Side-chain swaps in a minibinder against a Flavobacterium IPExxxVDY family protein

The target is an IPExxxVDY family protein from Flavobacterium, or possibly one domain of it.

Target sequence: MANLKLTIDDFYSSDFELIAIHSTVEDFKLAYLINKNLELSLSKNSKEVSIQSTNGIGYFSWFYFDDCKHDLSWNLLSNKTFVANSNTPVGLFNEDQITFHLIPELKKADYLLKIENLDERFNTQKVIENLTKINQISTSYIVDIDNIKSINNLIF

Starting binder sequence: SSEEEEARRAQLEEQRRLLIYLYREFKEENPDRSDEEVREEFKRMFQIGYPDFPLEELEKVLDEQ

Predicted starting complex, target first:
Amino acid sequence: MANLKLTIDDFYSSDFELIAIHSTVEDFKLAYLINKNLELSLSKNSKEVSIQSTNGIGYFSWFYFDDCKHDLSWNLLSNKTFVANSNTPVGLFNEDQITFHLIPELKKADYLLKIENLDERFNTQKVIENLTKINQISTSYIVDIDNIKSINNLIF
Amino acid sequence: SSEEEEARRAQLEEQRRLLIYLYREFKEENPDRSDEEVREEFKRMFQIGYPDFPLEELEKVLDEQ
Repeated sequence: MANLKLTIDDFYSSDFELIAIHSTVEDFKLAYLINKNLELSLSKNSKEVSIQSTNGIGYFSWFYFDDCKHDLSWNLLSNKTFVANSNTPVGLFNEDQITFHLIPELKKADYLLKIENLDERFNTQKVIENLTKINQISTSYIVDIDNIKSINNLIF
Repeated sequence: SSEEEEARRAQLEEQRRLLIYLYREFKEENPDRSDEEVREEFKRMFQIGYPDFPLEELEKVLDEQ
């Protein structure tokens, strides 16, 4: 009984891996480059990820691929969004924007790649190796999610 | 409804203006590539970010630039 419960919990308790990506290219261009180099089919989701804060709601772009062949889900997320300050004077556009982060602990990361439904055979380091082949990515690394207080922002 | 239809039309027009801007910028970033290579690569990238944009309109706009 205990072994069966542990097996069921392991099966239903999907861990995800999180990769931080530093890149200055537009979200759809990055999705294209990732698709090409990792053989994925990320596409923009009709919904964005939203975070409620005292300063309003931040909306973050979300590209999604249901990889049925490998029984995985791939999520490319923007980590930054900009909201206009309601006190912005006329003619001073852009200077008075508020930056929201999806994961504020990773404020230098422009994007996050979240991979869901992993099993123990998945090689996340191979994903990093393939990402480093993309010239437009300056840095990518596996995030230690145990050190992220805001990790619940990625539960959607 | 008429309001939903008008909003959809406005969204498509905004995306069309963005498409033109982004394509011109992409061509400027790729001056040494053939026009056909640039067009086809940009089309693939734009479809990833704007999957609901009509393909026929996308092709028409790219041909006009």

All structures and binding effects described here are predicted by computation, and none has been measured.

1. Under R44E+M45D, the predicted interface becomes far weaker than that of the starting design, the current lead. In the lead's second helix, Met45 packs against the target's Phe28, Lys29 and Tyr32, while Arg44 grazes Tyr32. The candidate has no reliable binding pose. A carboxylate probably suits this aromatic patch poorly, though the two swaps cannot be judged separately.

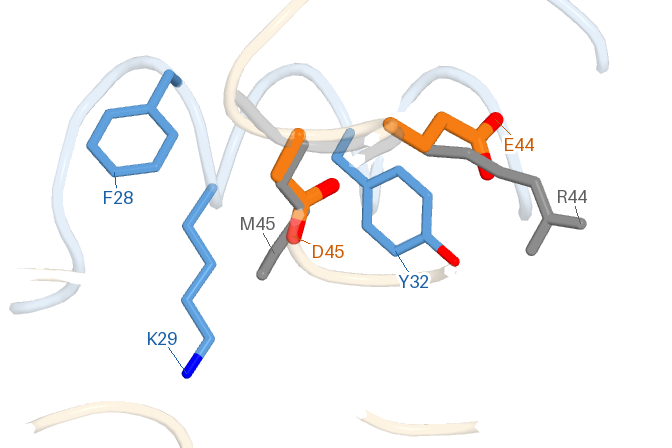
R44E+M45D laid onto the lead's pose near target Phe28, Lys29 and Tyr32, with old side chains gray, new ones orange and target residues blue. Throughout, dashed lines are the polar contacts of just the one model drawn; only those that persist from model to model count as bonds in the text.

2. M45L+F46K sharply lowers predicted affinity. The binder gives up Met45 and also Phe46, which lightly touches the target's Phe28, and no convincing complex forms in the model. Leucine is hydrophobic but branched, so it may fit less well than methionine, while lysine puts a charge where a ring was. Either could be responsible.

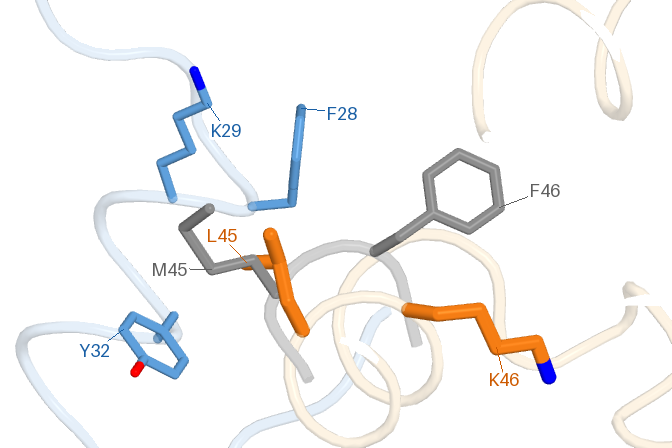
M45L+F46K with target Phe28, Lys29 and Tyr32.

3. In terms of predicted binding, G49A is a large step backward. Gly49, at the end of the binder's second helix, just brushes the target's Phe28, Lys44 and Phe63. One added methyl group leaves the placement uncertain, suggesting that there is no room for a side chain or that the backbone needs glycine's freedom here.

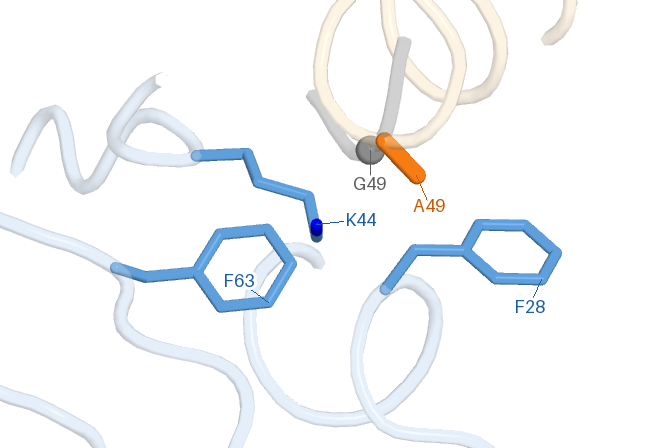
G49A with target Phe28, Lys44 and Phe63.

4. With E41I+M45V, the modelled interface is much weaker. The binder's Glu41 and Met45 both rest on the target's Tyr32, and their replacements yield no dependable pose. Both new residues branch at the beta carbon, which helices tend to disfavor, and valine lacks methionine's reach, but their separate effects are unknown.

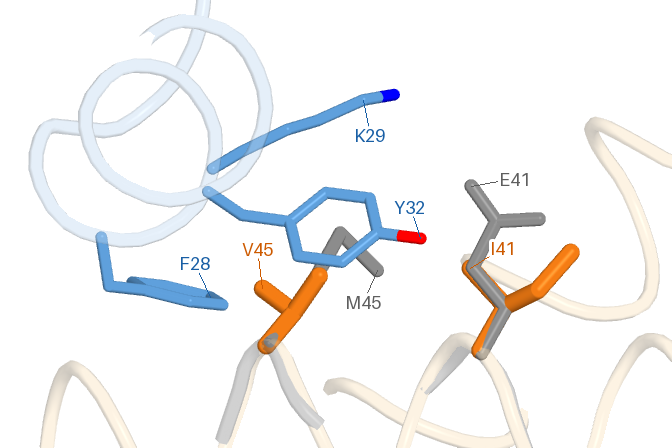
E41I+M45V laid onto the lead's pose near target Phe28, Lys29 and Tyr32.

5. I48S greatly reduces expected affinity. Ile48, in the binder's second helix, packs against the target's Tyr32 and Phe63 and forms a backbone-to-backbone hydrogen bond with its Lys44. Serine could in principle make the same bond, so the loss of a credible pose points to a need for nonpolar bulk against the two rings.

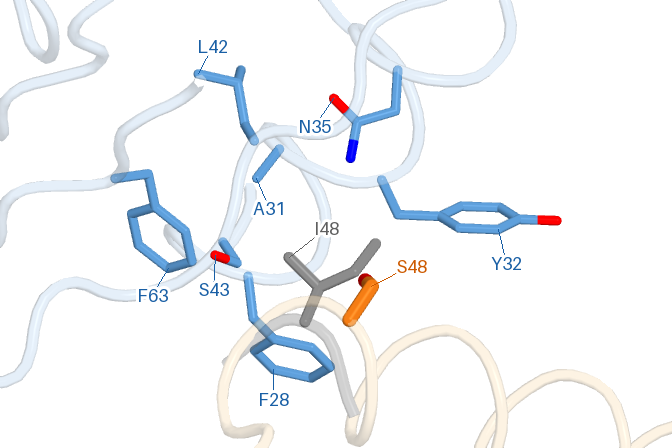
I48S with surrounding target residues, including Phe28, Ala31, Tyr32 and Phe63.

6. For predicted binding, E41R falls far behind the current lead. The binder's Glu41 lies against the target's Tyr32, whereas the arginine candidate cannot be placed with confidence. A longer, positive side chain may be unwelcome on a target helix that also carries Lys29 and Lys36.

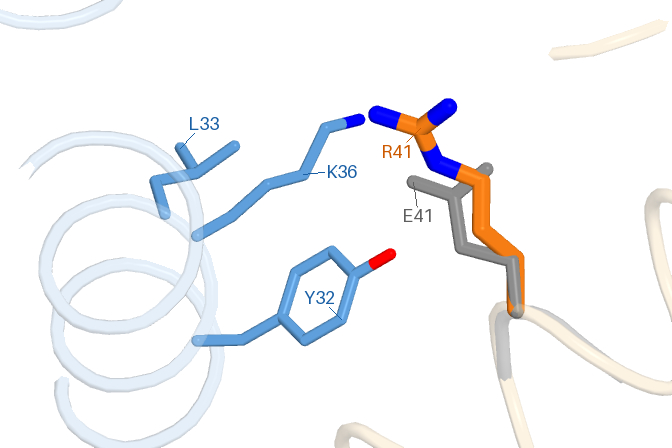
E41R laid onto the lead's pose near target Tyr32, Leu33 and Lys36.

7. Under E41L+P51H, the computed interface weakens greatly. Besides Glu41, the binder loses Pro51, a loop residue in light contact with the target's Ser43 and Lys44, and no reliable pose remains. Leucine removes a charge and histidine may loosen the loop, but the blame cannot be divided.

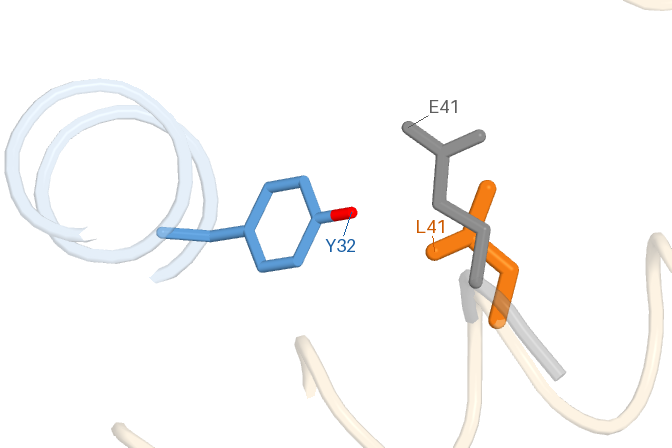
E41L, one of the pair, with target Tyr32.

8. E41A lowers predicted affinity, plainly though less severely than the earlier swaps. The binder keeps a pose, but Ala41 only skims the target's Tyr32, where glutamate packed against it. Glutamate thus seems to contribute something, and trimming it appears less disruptive than substituting arginine.

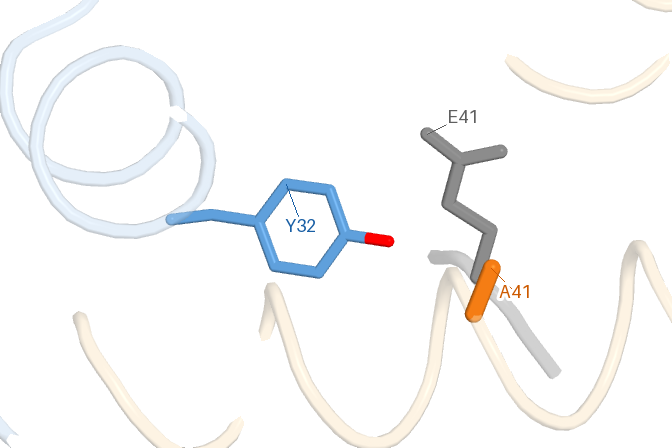
E41A with target Tyr32.

9. In modelled binding, E41M+I48F is a major setback. Both binder positions originally touch the target's Tyr32, and the candidate settles into no trustworthy arrangement. Phenylalanine may be too large for the space beside the target's Tyr32 and Phe63, although losing Glu41 could also account for the result.

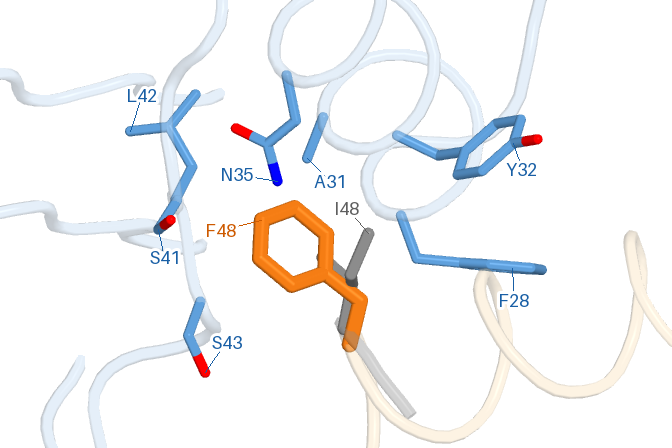
E41M+I48F laid onto the lead's pose, with the view centered on Phe48 near target Phe28, Ala31, Tyr32 and Leu42.

10. With P51D, the predicted interface becomes far weaker. The binder's Pro51 makes only glancing contact with the target's Ser43 and Lys44, yet aspartate leaves no secure pose, even with that lysine nearby as a possible partner. Proline's value may lie in holding the loop's shape.

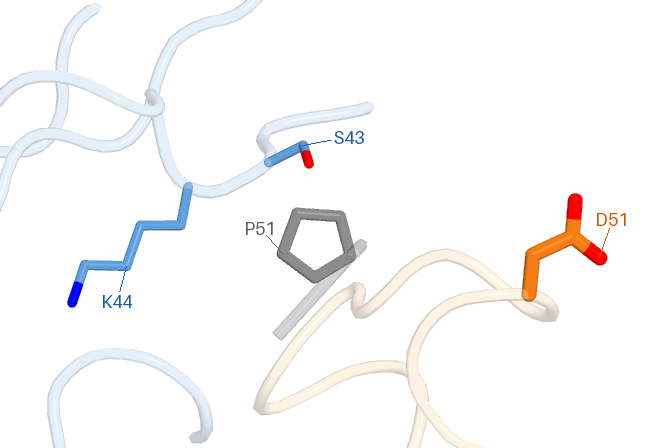
P51D laid onto the lead's pose near target Ser43 and Lys44.

11. R33M+I48V raises predicted affinity, and this candidate becomes the current lead. The binder's Val48 keeps the packing on the target's Tyr32 and Phe63 and the backbone hydrogen bond to Lys44, and adds contact with Ala31. Elsewhere, binder Glu25 gains a salt bridge to target Lys29, while binder Glu41 stops packing on Tyr32. Loop position 33 has no lasting target contact as either arginine or methionine. The smaller valine may let the helix seat more closely, but neither swap is tested alone.

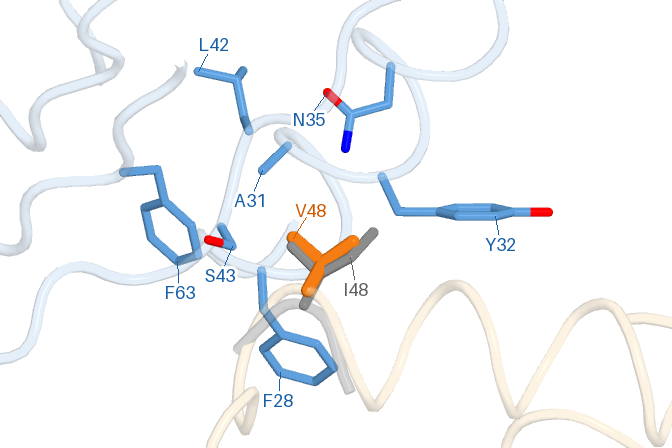
I48V, one of the pair, with surrounding target residues, including Ala31, Tyr32 and Phe63.

12. In terms of expected binding, F42V improves on the current lead and is carried forward with R33M+I48V. Position 42, in the binder's second helix, makes no persistent target contact before or after. An unfavorable approach between binder Glu25 and target Glu26, both negative, disappears. The smaller side chain may shift how the binder's helices sit together, an indirect effect that the contacts do not establish.

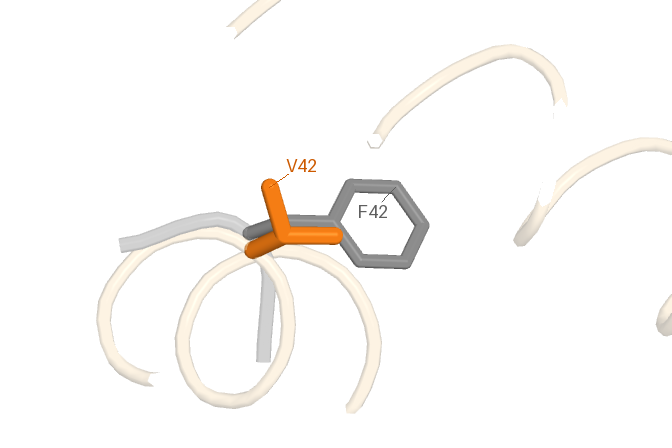
F42V, with no target residue close enough to be drawn.

13. Under Y50F, the modelled interface is neither appreciably stronger nor weaker, so the lead stays. The binder's loop residue Tyr50 has no stable target contact, whereas Phe50 packs against the target's Phe28. Removing the hydroxyl plausibly eases this meeting of rings, but the extra contact brings no evident benefit.

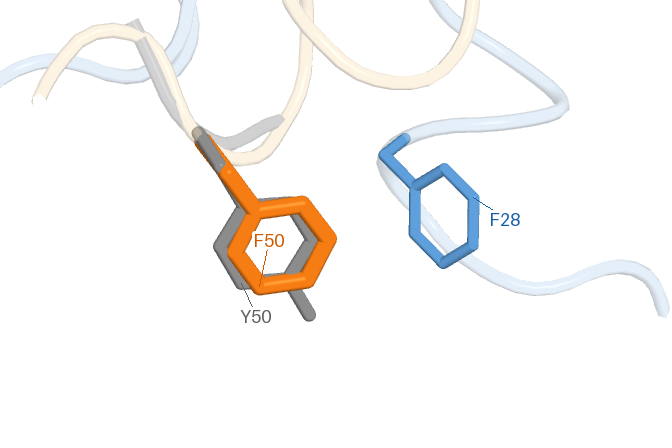
Y50F with target Phe28.

14. L22F+E41F lowers computed affinity by a wide margin. In the binder's first helix, Phe22 packs on the target's Phe28 as Leu22 did. Binder Glu41, which in the current lead hydrogen bonds to the target's Tyr32, gives way to a ring that only packs there, and binder Pro51 gains packing on target Ser43. The lost hydrogen bond would fit the other results at position 41, though crowding at 22 cannot be excluded.

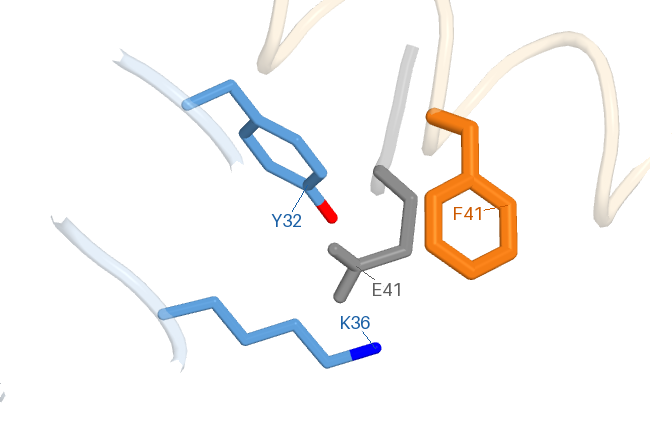
E41F, one of the pair, with target Tyr32 and Lys36.

15. For predicted binding, A7E is neither a gain nor a loss, and it is not kept. Position 7, early in the binder's first helix, stays clear of the target with either side chain. Binder Phe26 picks up packing against the target's Tyr32, without a noticeable advantage.

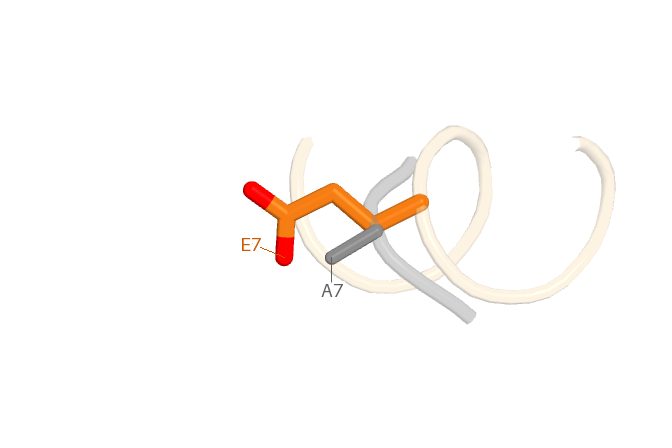
A7E, with no target residue close enough to be drawn.

16. With E37D, the expected interface is about as strong as before, and the lead is unchanged. Neither acid at this position in the binder's second helix engages the target consistently, which probably explains why shortening the side chain matters little.

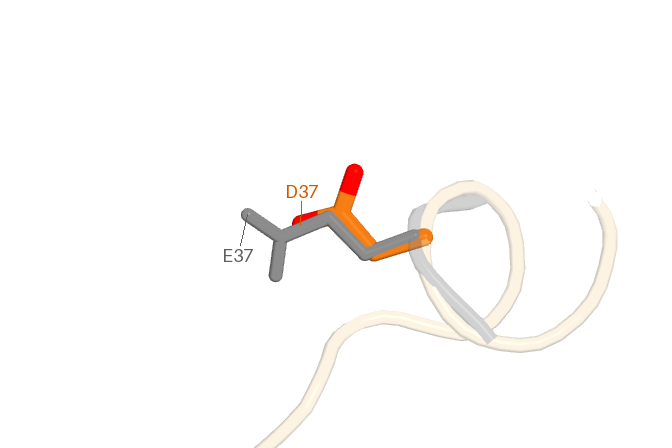
E37D, with no target residue close enough to be drawn.

The best design overall is candidate 12, carrying R33M+F42V+I48V. Its interface is modelled with confidence, and it is predicted to bind far better than the starting design.

Final binder sequence: SSEEEEARRAQLEEQRRLLIYLYREFKEENPDMSDEEVREEVKRMFQVGYPDFPLEELEKVLDEQ

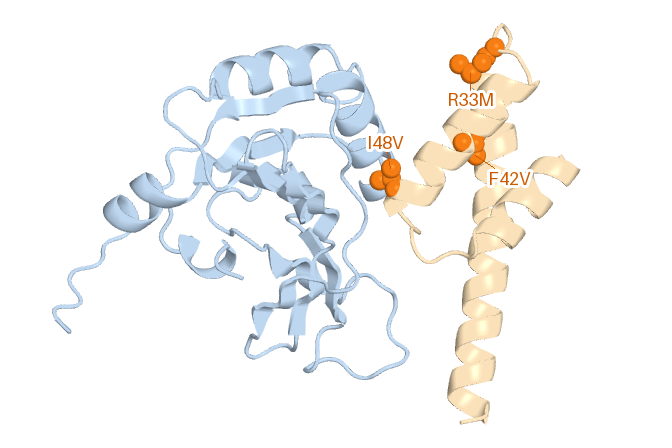
The whole final complex, with the target pale blue, the binder pale orange and side chains that differ from the start as orange spheres.

The predictions favor a binder that covers the target's Phe28, Ala31, Tyr32 and Phe63 with nonpolar side chains of moderate size. Binder Leu22 meets Phe28, and Met45 spans Phe28 and Tyr32. Every candidate that replaces Met45 fares far worse, though always with a second swap. Position 48 suits a compact, branched hydrophobe such as valine, which touches Ala31, Tyr32 and Phe63 while its backbone bonds to the target's Lys44. Gly49 and Pro51 are best retained, the proline resting against that same lysine.

Around this core, the predictions favor glutamate at binder position 41, hydrogen bonded to the target's Tyr32, and all candidates lacking it do worse. In the final model, binder Arg44 also packs on Tyr32, and Glu25 pairs with the target's Lys29. Away from the contact surface, valine is preferred to phenylalanine at position 42. The changes to avoid are a small polar residue at 48, even a methyl group at 49, a positive charge at 41 and aspartate at 51. Added contacts alone, such as that of Phe50, need not improve predicted binding.